Student: The target is a Dictyostelium peptidylprolyl isomerase, and its site is a hydrophobic, largely aromatic pocket with charged and polar groups around the rim. How can an antibody Fv satisfy both kinds of surface?
Target sequence: MIGIVSKLIRQGTGKQALKGNLVTVHYTGKLDNNEGKKFDSSRDRSTPFSFVLGNSQVIKGWDEGVLNKKEGDLIELTIPPEFGYGNRAIGPIPAGSTLFFEVELLKVDQK
Starting Fv: VH: QVQLVESGGGLVKPGGSLRLSCAASGFTISSYDMTWIRQAPGQGLEWVSYIDHWNGATYYADSVKGRFTISRDNAKNSLFLQMNSLRVEDTAVYYCARRHYLIDDTVWGQGTTVTVSS VL: DIQMTQSPSSLSASVGDRVTITCRASQSISDYLNWYQQKPGKAPKLLIYAADSLESGVPSRFSGSGSGTDFTLTISSLQPEDFATYYCQQDYDSVRWTFGQGTRLEIK

Here is the predicted structure of the unmutated complex.
Amino acid sequence: MIGIVSKLIRQGTGKQALKGNLVTVHYTGKLDNNEGKKFDSSRDRSTPFSFVLGNSQVIKGWDEGVLNKKEGDLIELTIPPEFGYGNRAIGPIPAGSTLFFEVELLKVDQK
Amino acid sequence: QVQLVESGGGLVKPGGSLRLSCAASGFTISSYDMTWIRQAPGQGLEWVSYIDHWNGATYYADSVKGRFTISRDNAKNSLFLQMNSLRVEDTAVYYCARRHYLIDDTVWGQGTTVTVSS
Amino acid sequence: DIQMTQSPSSLSASVGDRVTITCRASQSISDYLNWYQQKPGKAPKLLIYAADSLESGVPSRFSGSGSGTDFTLTISSLQPEDFATYYCQQDYDSVRWTFGQGTRLEIK
């Protein structure tokens, strides 16, 4: 089984995101890869998305992909089904989907 | 602060209609999936209806299909449940809740009581 | 529909006891299982999500375990405020939630 594929597009200089930190991101999600069909984006709503990192609040691919990244990083994550939603279909995301996410780490709040 | 507040419950005769409201604050309702859950007196929780944020697709439990209609009004940041042809078995506390596919953080309202009685 | 069967239906216990409640799904739901606490006249309160993850603000005496079809909620040392009804809920089908029938936890 191949894990997630992470690619750093733009390097940030801020705080490093660690397990238990509250992180705030912008994201764009697409099916398969960067040329795939977009299914969602926080940028379309102009509302950043926050979660507690490494706490299973989000899919495994996000918890793994955002860990150790820095504020200001722009990353691309390719997430195989085992690190996403597996055989579970969710709205426009078919069962067994590989997911692509562009994630911009805007803020890290340590607790 | 994220909050959901239901209203519109009351006493109604069988065959009547009621419209429940769920007012959202602290978040934009159109960005989330929304659901109605009910609980009859002394009983467990039962899913009623769902509206997704993707394209506004709606879903209903078999027990209410054809009688209930879920909708939302983005300008009012509110969710609605139109309940027609009410039956005694629809008597329950009705809760709204929000859900998002990316995060396991479900928020529930406090409930509104519907009593269907002769 | 994915059926959720909770056991026991009711339970009497004393403050300080270790309490275990189980939940069984009619098909594999991976770890998409939530536990709720409900007190009379109040909305359900989320305790555990993703089978074993503690919701913010929930005391550490609560824990969850399991995956697939069999799940457990444990209260390691029962406190007076823990007497309530507990529900499991599958979130594998995120549209058509189904709940266990509930476990009423009573003093003595």

Tutor: We can compare substitutions step by step against the template, the best design so far. Nothing here has been made or assayed; structures and binding outcomes alike are computed. HC and LC mark the binder's heavy and light chains, each numbered sequentially.

Student: After HC L102V, does the binder attach better than before?

Tutor: No, it is predicted to attach far less well. HC L102 sits in CDR-H3 and packs against target Y27, F49, W62 and F101, whereas valine yields no reliable pose. The shorter side chain probably cannot reach that aromatic lining.

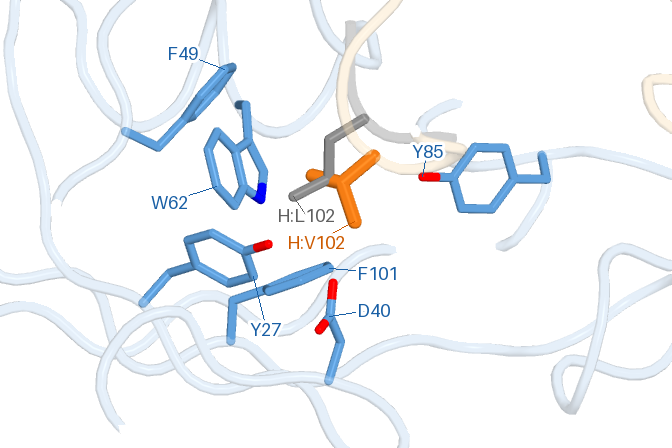
HC L102V among target Y27, F49, W62 and F101, with the old side chain gray, the new one orange and target residues blue. Throughout, dashed lines are the polar contacts of just the one model drawn; only those that persist from model to model count as bonds in the text.

Student: Is HC S31D with LC Y92F favourable or unfavourable?

Tutor: Favourable, by prediction, and the pair enters the template. In CDR-H1, aspartate gives up serine's hydrogen bond to target R45 but still lies against it, offering a complementary charge. In CDR-L3, phenylalanine keeps the packing and backbone hydrogen bond with target R88 and adds N87, so the hydroxyl seems dispensable. LC Y32 loses its hydrogen bond to that arginine. Either substitution could account for the gain.

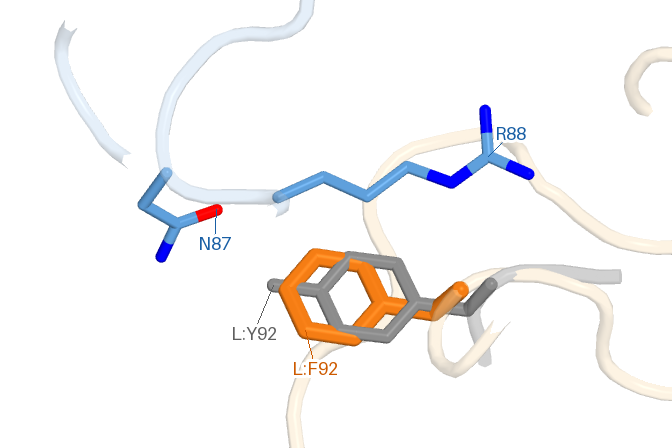
LC Y92F beside target N87 and R88.

Student: Is HC L102F/D104E with LC Y32I/F92R a neutral change?

Tutor: No, it is predicted to be very detrimental, and no convincing complex emerges. The template has HC L102 in the pocket, HC D104 bonded backbone to backbone with target Q57, and both LC rings against target R88. Removing those rings and bringing in another positive charge may hurt, but the causes cannot be separated.

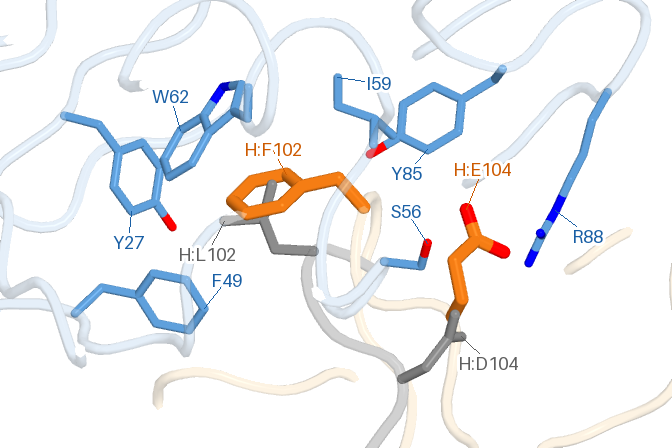
HC L102F/D104E with target Y27, F49, S56, I59 and W62.

Student: Does HC L102F with LC Y49E leave binding intact?

Tutor: No, modelled binding is badly impaired, with no trustworthy pose. LC Y49, a framework residue, packs on target S56 and Q57 and hydrogen-bonds to the backbone of N55. Glutamate lacks its broad ring, while phenylalanine may fit the pocket poorly.

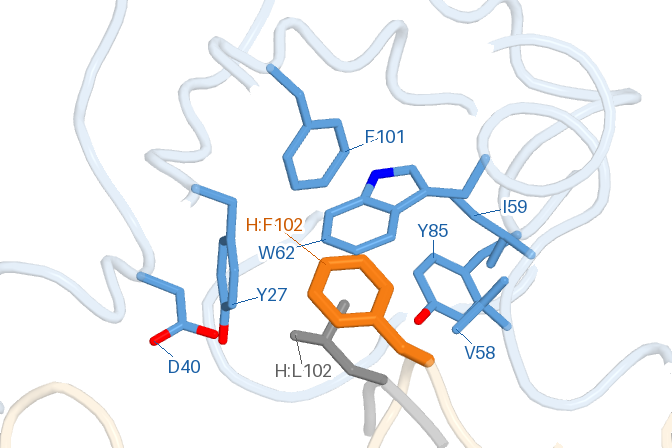
HC L102F among target Y27, V58, I59, W62 and F101.

Student: Does HC Y101L favour or disfavour binding?

Tutor: It strongly disfavours predicted binding. This CDR-H3 tyrosine packs against target F39, D40, Y85, I90 and I93, hydrogen-bonds to D40, and bonds through its backbone to Y85. Leucine gives no dependable pose, suggesting that hydrophobicity alone cannot replace a ring tipped with a hydroxyl.

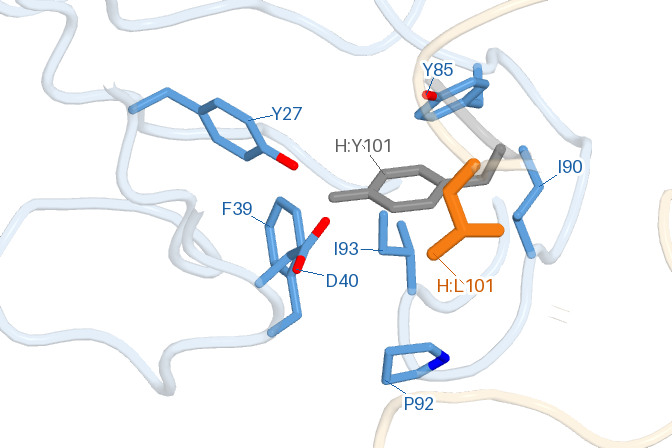
HC Y101L among target F39, D40, Y85, I90 and I93.

Student: Does the binder attach better after LC Y32P/Y49N?

Tutor: No, it is expected to attach less well. Proline in CDR-L1 still meets target R88, as tyrosine does. Asparagine, however, only grazes target S56, losing the Q57 packing and the bond to the N55 backbone. That loss is a plausible cause, though proline may contribute.

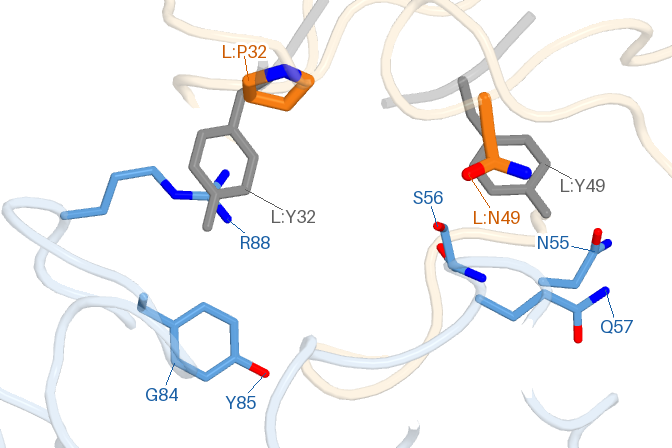
LC Y32P/Y49N with target N55, S56, Q57 and R88.

Student: How about HC Y101K/L102Q/I103F with LC D91R: favourable or unfavourable?

Tutor: Very unfavourable in the prediction, which finds no settled pose. Polar side chains replace the pocket's tyrosine and leucine, and a ring replaces HC I103, which rests on target F49, F51 and Q57. LC D91 forms a salt bridge with target R88, so arginine there would probably be repelled.

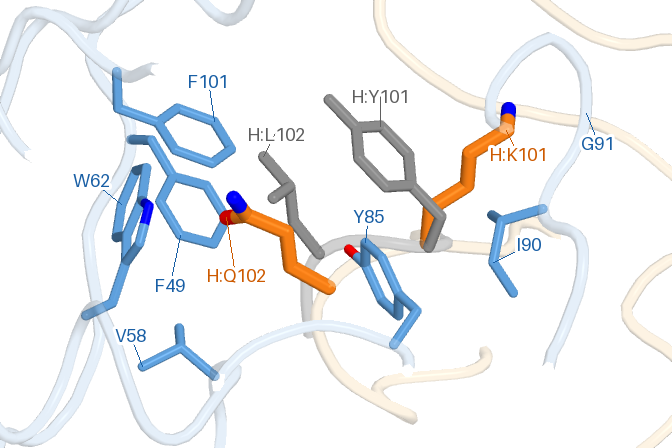
HC Y101K/L102Q with target F49, W62, Y85, I90 and F101.

Student: Is LC Y32W neutral for binding?

Tutor: No, it is predicted to be beneficial, and it joins the template. Tyrosine packs on target R88; tryptophan keeps that contact and also reaches target Y85. As the only substitution, it earns the credit, probably because its wider ring covers more of the rim.

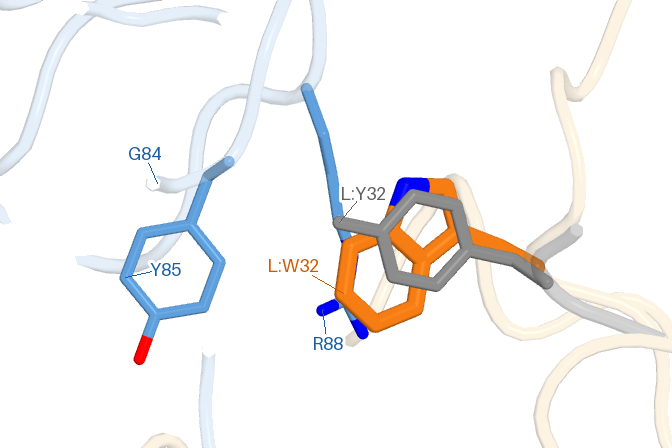
LC Y32W beside target G84, Y85 and R88.

Student: Does HC H53Y/Y101P/D104P with LC W32Y leave binding intact?

Tutor: No, computed binding suffers greatly, and the binder cannot be placed with confidence. HC H53 only brushes target D40, but HC Y101 and D104 both make backbone hydrogen bonds. Proline has no amide hydrogen and constrains the loop, so it may disturb these. The LC reversion also removes the ring that reaches target Y85.

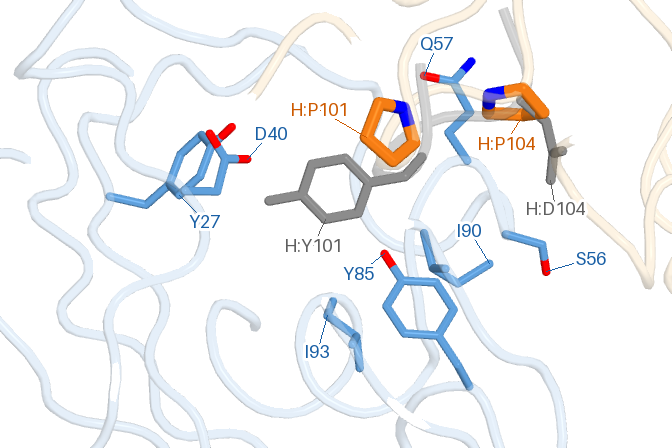
HC Y101P/D104P with target D40, Q57, Y85, I90 and I93.

Student: Which way does HC W54Y move binding?

Tutor: It heavily disfavours binding in the model. This CDR-H2 tryptophan covers target F39, D40, G91 and P92. Tyrosine keeps F39 and D40 and hydrogen-bonds to target D44, but leaves G91 and P92. HC H53 and H100 gain hydrogen bonds to target D40 and Y27, respectively. Apparently the new polar contacts cannot make up for a broad ring against the glycine and proline.

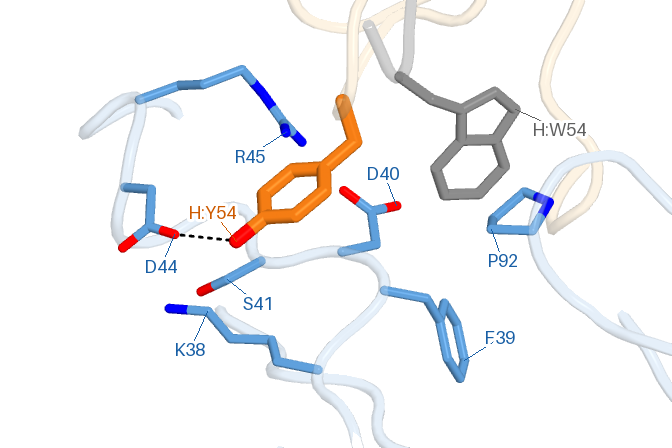
HC W54Y with target F39, D40, D44 and P92.

Student: After HC D31T/Y101I with LC F92L/S94T, is attachment better?

Tutor: No, it is predicted to be much poorer, with no credible pose. Threonine cannot keep the salt bridge that HC D31 makes with target R45 in this template, and isoleucine lacks the hydroxyl for target D40. The LC substitutions alter residues resting on target N87, R88 and I90. No single culprit can be identified.

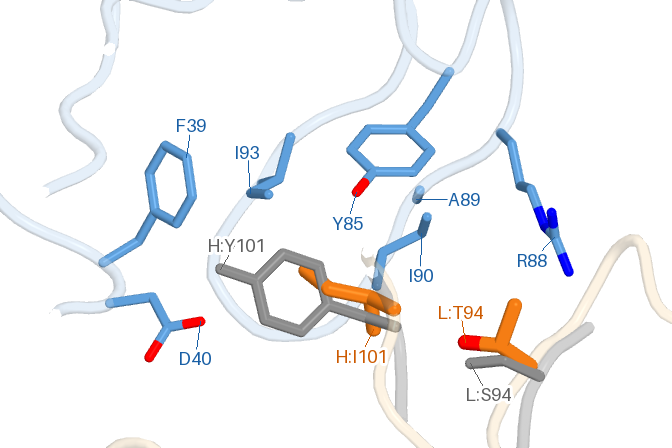
HC Y101I and LC S94T with target F39, D40, Y85, R88 and I90.

Student: On the template that now carries LC W32, is HC Y101L favourable or unfavourable?

Tutor: Strongly unfavourable again, as computed. This time there is a pose: leucine keeps target F39, I90 and I93 and the backbone bond to Y85, but loses D40 and the packing on Y85. HC I103 also slips off target F51 and Q57, so tyrosine may help seat the whole loop.

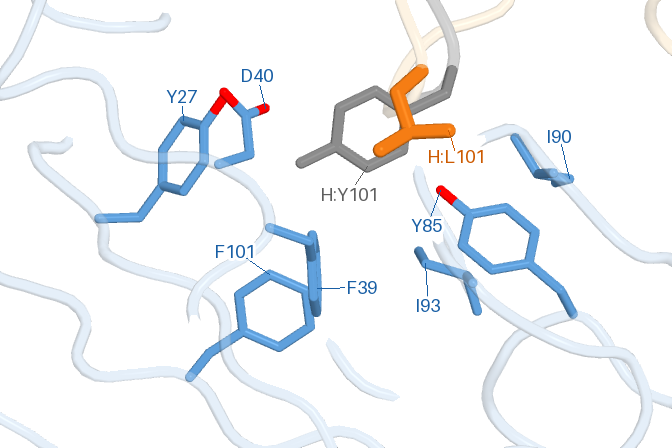
HC Y101L with target F39, D40, Y85, I90 and I93.

Student: Is HC H53W/I103E/D104L with LC S94A neutral?

Tutor: No, the prediction is beneficial, and all are carried forward. HC W53 packs on target D40 and P92, where histidine scarcely meets D40. HC L104 keeps the backbone bond to target Q57 and adds packing on S56, Q57 and V58, while HC L102 gains packing and a backbone bond with target I59. LC A94 stays on target I90.

There are costs: HC E103 retains only target F49, HC Y101 stops packing on target Y85, and LC D91 loses its salt bridge. The added hydrophobic coverage may outweigh these, but no substitution is isolated.

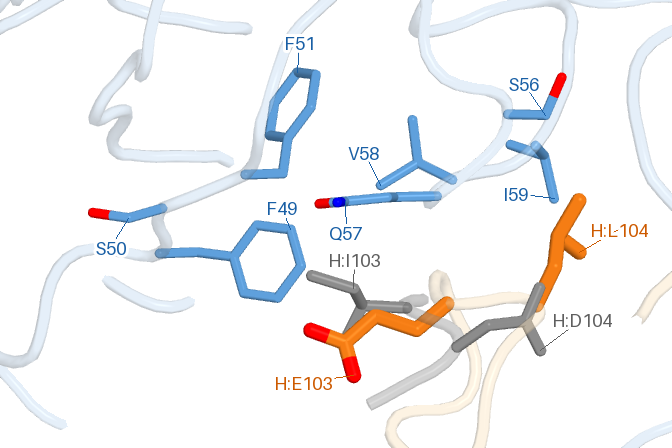
HC I103E/D104L with target F49, F51, S56, Q57, V58 and I59.

Student: Does binding survive HC D33E/W53R/W54H/L104F intact?

Tutor: No, it is expected to be severely impaired, and the pose is uncertain. HC D33 hardly contacts target I90, but both tryptophans rest on target P92 and give way to more polar residues. Phenylalanine may also sit awkwardly where leucine follows target S56 to V58.

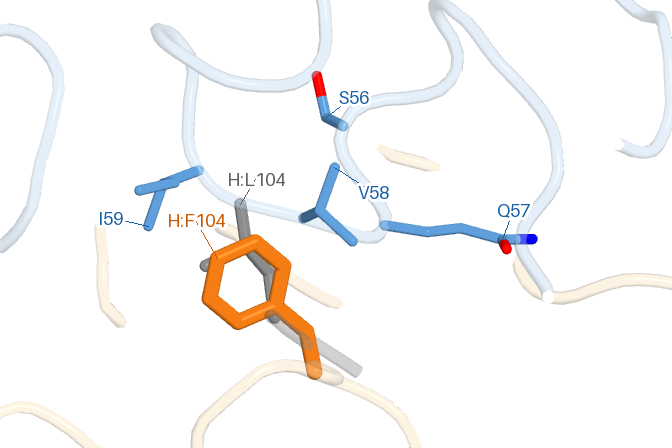
HC L104F beside target S56, Q57, V58 and I59.

Student: Does HC Y101V/L102F favour or disfavour binding?

Tutor: It greatly disfavours predicted binding. Valine keeps target I90 and the backbone bond to Y85, but loses F39, D40 and I93. Phenylalanine holds target Y27, W62 and F101 and picks up F39 and a backbone bond to Y85, while losing F49 and I59. Moving the ring one position along does not seem to reproduce the fit.

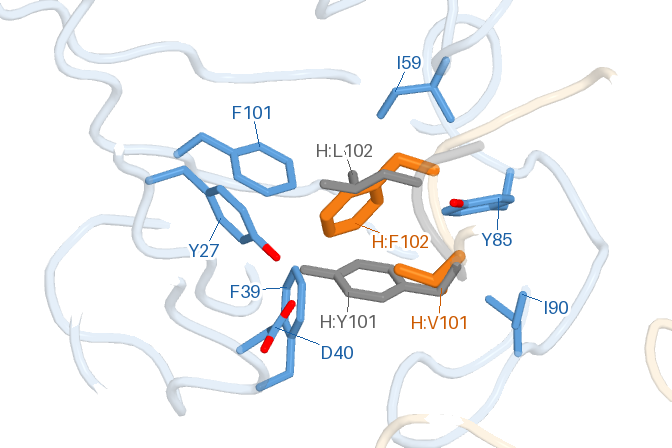
HC Y101V/L102F with target Y27, F39, D40, I59, Y85 and I90.

Student: Does the binder hold on better after HC D31S/Y101L with LC W32Y/D52S?

Tutor: No, its predicted hold is far weaker. HC S31 trades the salt bridge to target R45 for a hydrogen bond, LC Y32 loses target Y85, and LC position 52 makes no lasting contact either way. HC L101 preserves the tyrosine's packing partners but lacks its hydrogen bond to target D40. That fits a role for the hydroxyl, although the other losses confound it.

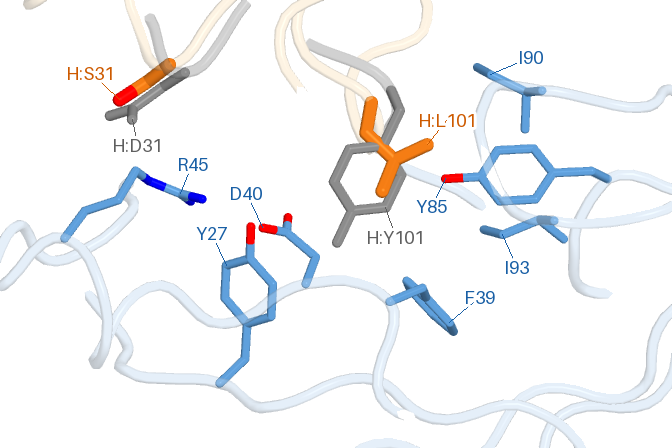
HC D31S/Y101L with target F39, D40, R45, Y85 and I90.

Student: Is HC S30R/R99S favourable or unfavourable?

Tutor: Favourable, according to the model, and both enter the template. HC R99 lies close to target R88, so serine plausibly relieves repulsion between like charges. Neither new residue touches the target steadily, and their contributions are not separated. HC Y101 regains packing on target Y85 and HC L104 reaches target I59, while HC L102 loses I59 and HC H100 loses target F49.

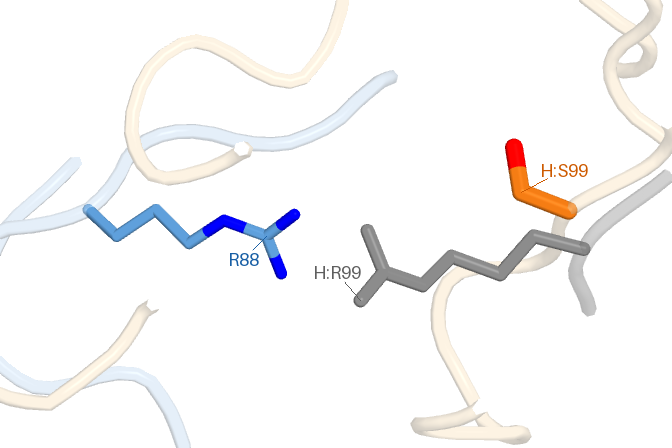
HC R99S near target R88.

Student: Is HC L102F with LC F92L a neutral change?

Tutor: No, it is computed to be highly detrimental. HC F102 keeps target F49 and W62 and adds V58, but loses Y27 and F101, suggesting that the rigid ring seats differently. LC L92 holds target R88 but loses N87. LC D91 regains its salt bridge and LC S53 hydrogen-bonds to target S56, without rescuing the design.

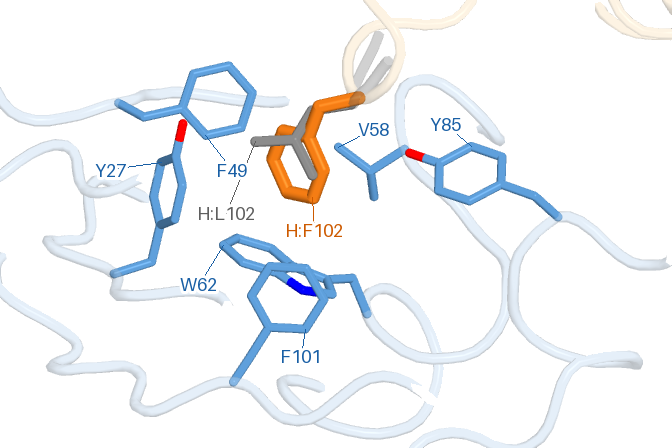
HC L102F among target Y27, F49, V58, W62 and F101.

Student: Which design comes out best overall?

Tutor: The one carrying HC S30R/S31D/H53W/R99S/I103E/D104L and LC Y32W/Y92F/S94A. It is predicted to bind far better than the start, with a confidently modelled interface.
Final Fv: VH: QVQLVESGGGLVKPGGSLRLSCAASGFTIRDYDMTWIRQAPGQGLEWVSYIDWWNGATYYADSVKGRFTISRDNAKNSLFLQMNSLRVEDTAVYYCARSHYLELDTVWGQGTTVTVSS VL: DIQMTQSPSSLSASVGDRVTITCRASQSISDWLNWYQQKPGKAPKLLIYAADSLESGVPSRFSGSGSGTDFTLTISSLQPEDFATYYCQQDFDAVRWTFGQGTRLEIK

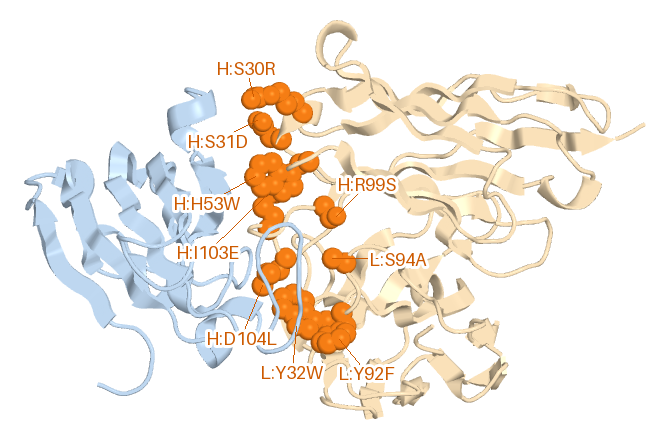
The whole final complex, with the target pale blue, the binder pale orange and side chains that differ from the start as orange spheres.

Student: So what does this target want from a binder?

Tutor: The predictions favour a CDR-H3 core of HC Y101, with its ring against hydrophobic residues and its hydroxyl at target D40, and HC L102 in the aromatic pocket. Around it they favour broad rings: HC W54 on target G91 and P92, LC W32 on target Y85 and R88, and LC Y49 along target N55 and S56.

With less certainty, since these arrive in combinations, they favour HC D31 opposite target R45, HC W53 on target D40, HC L104 along target Q57 to I59, LC F92 on target N87 and R88, and no positive charge near that arginine.

They argue against replacing the core tyrosine or leucine, although phenylalanine at HC 102 never appears alone. They also argue against shrinking the rim's rings, even when new hydrogen bonds are offered in exchange.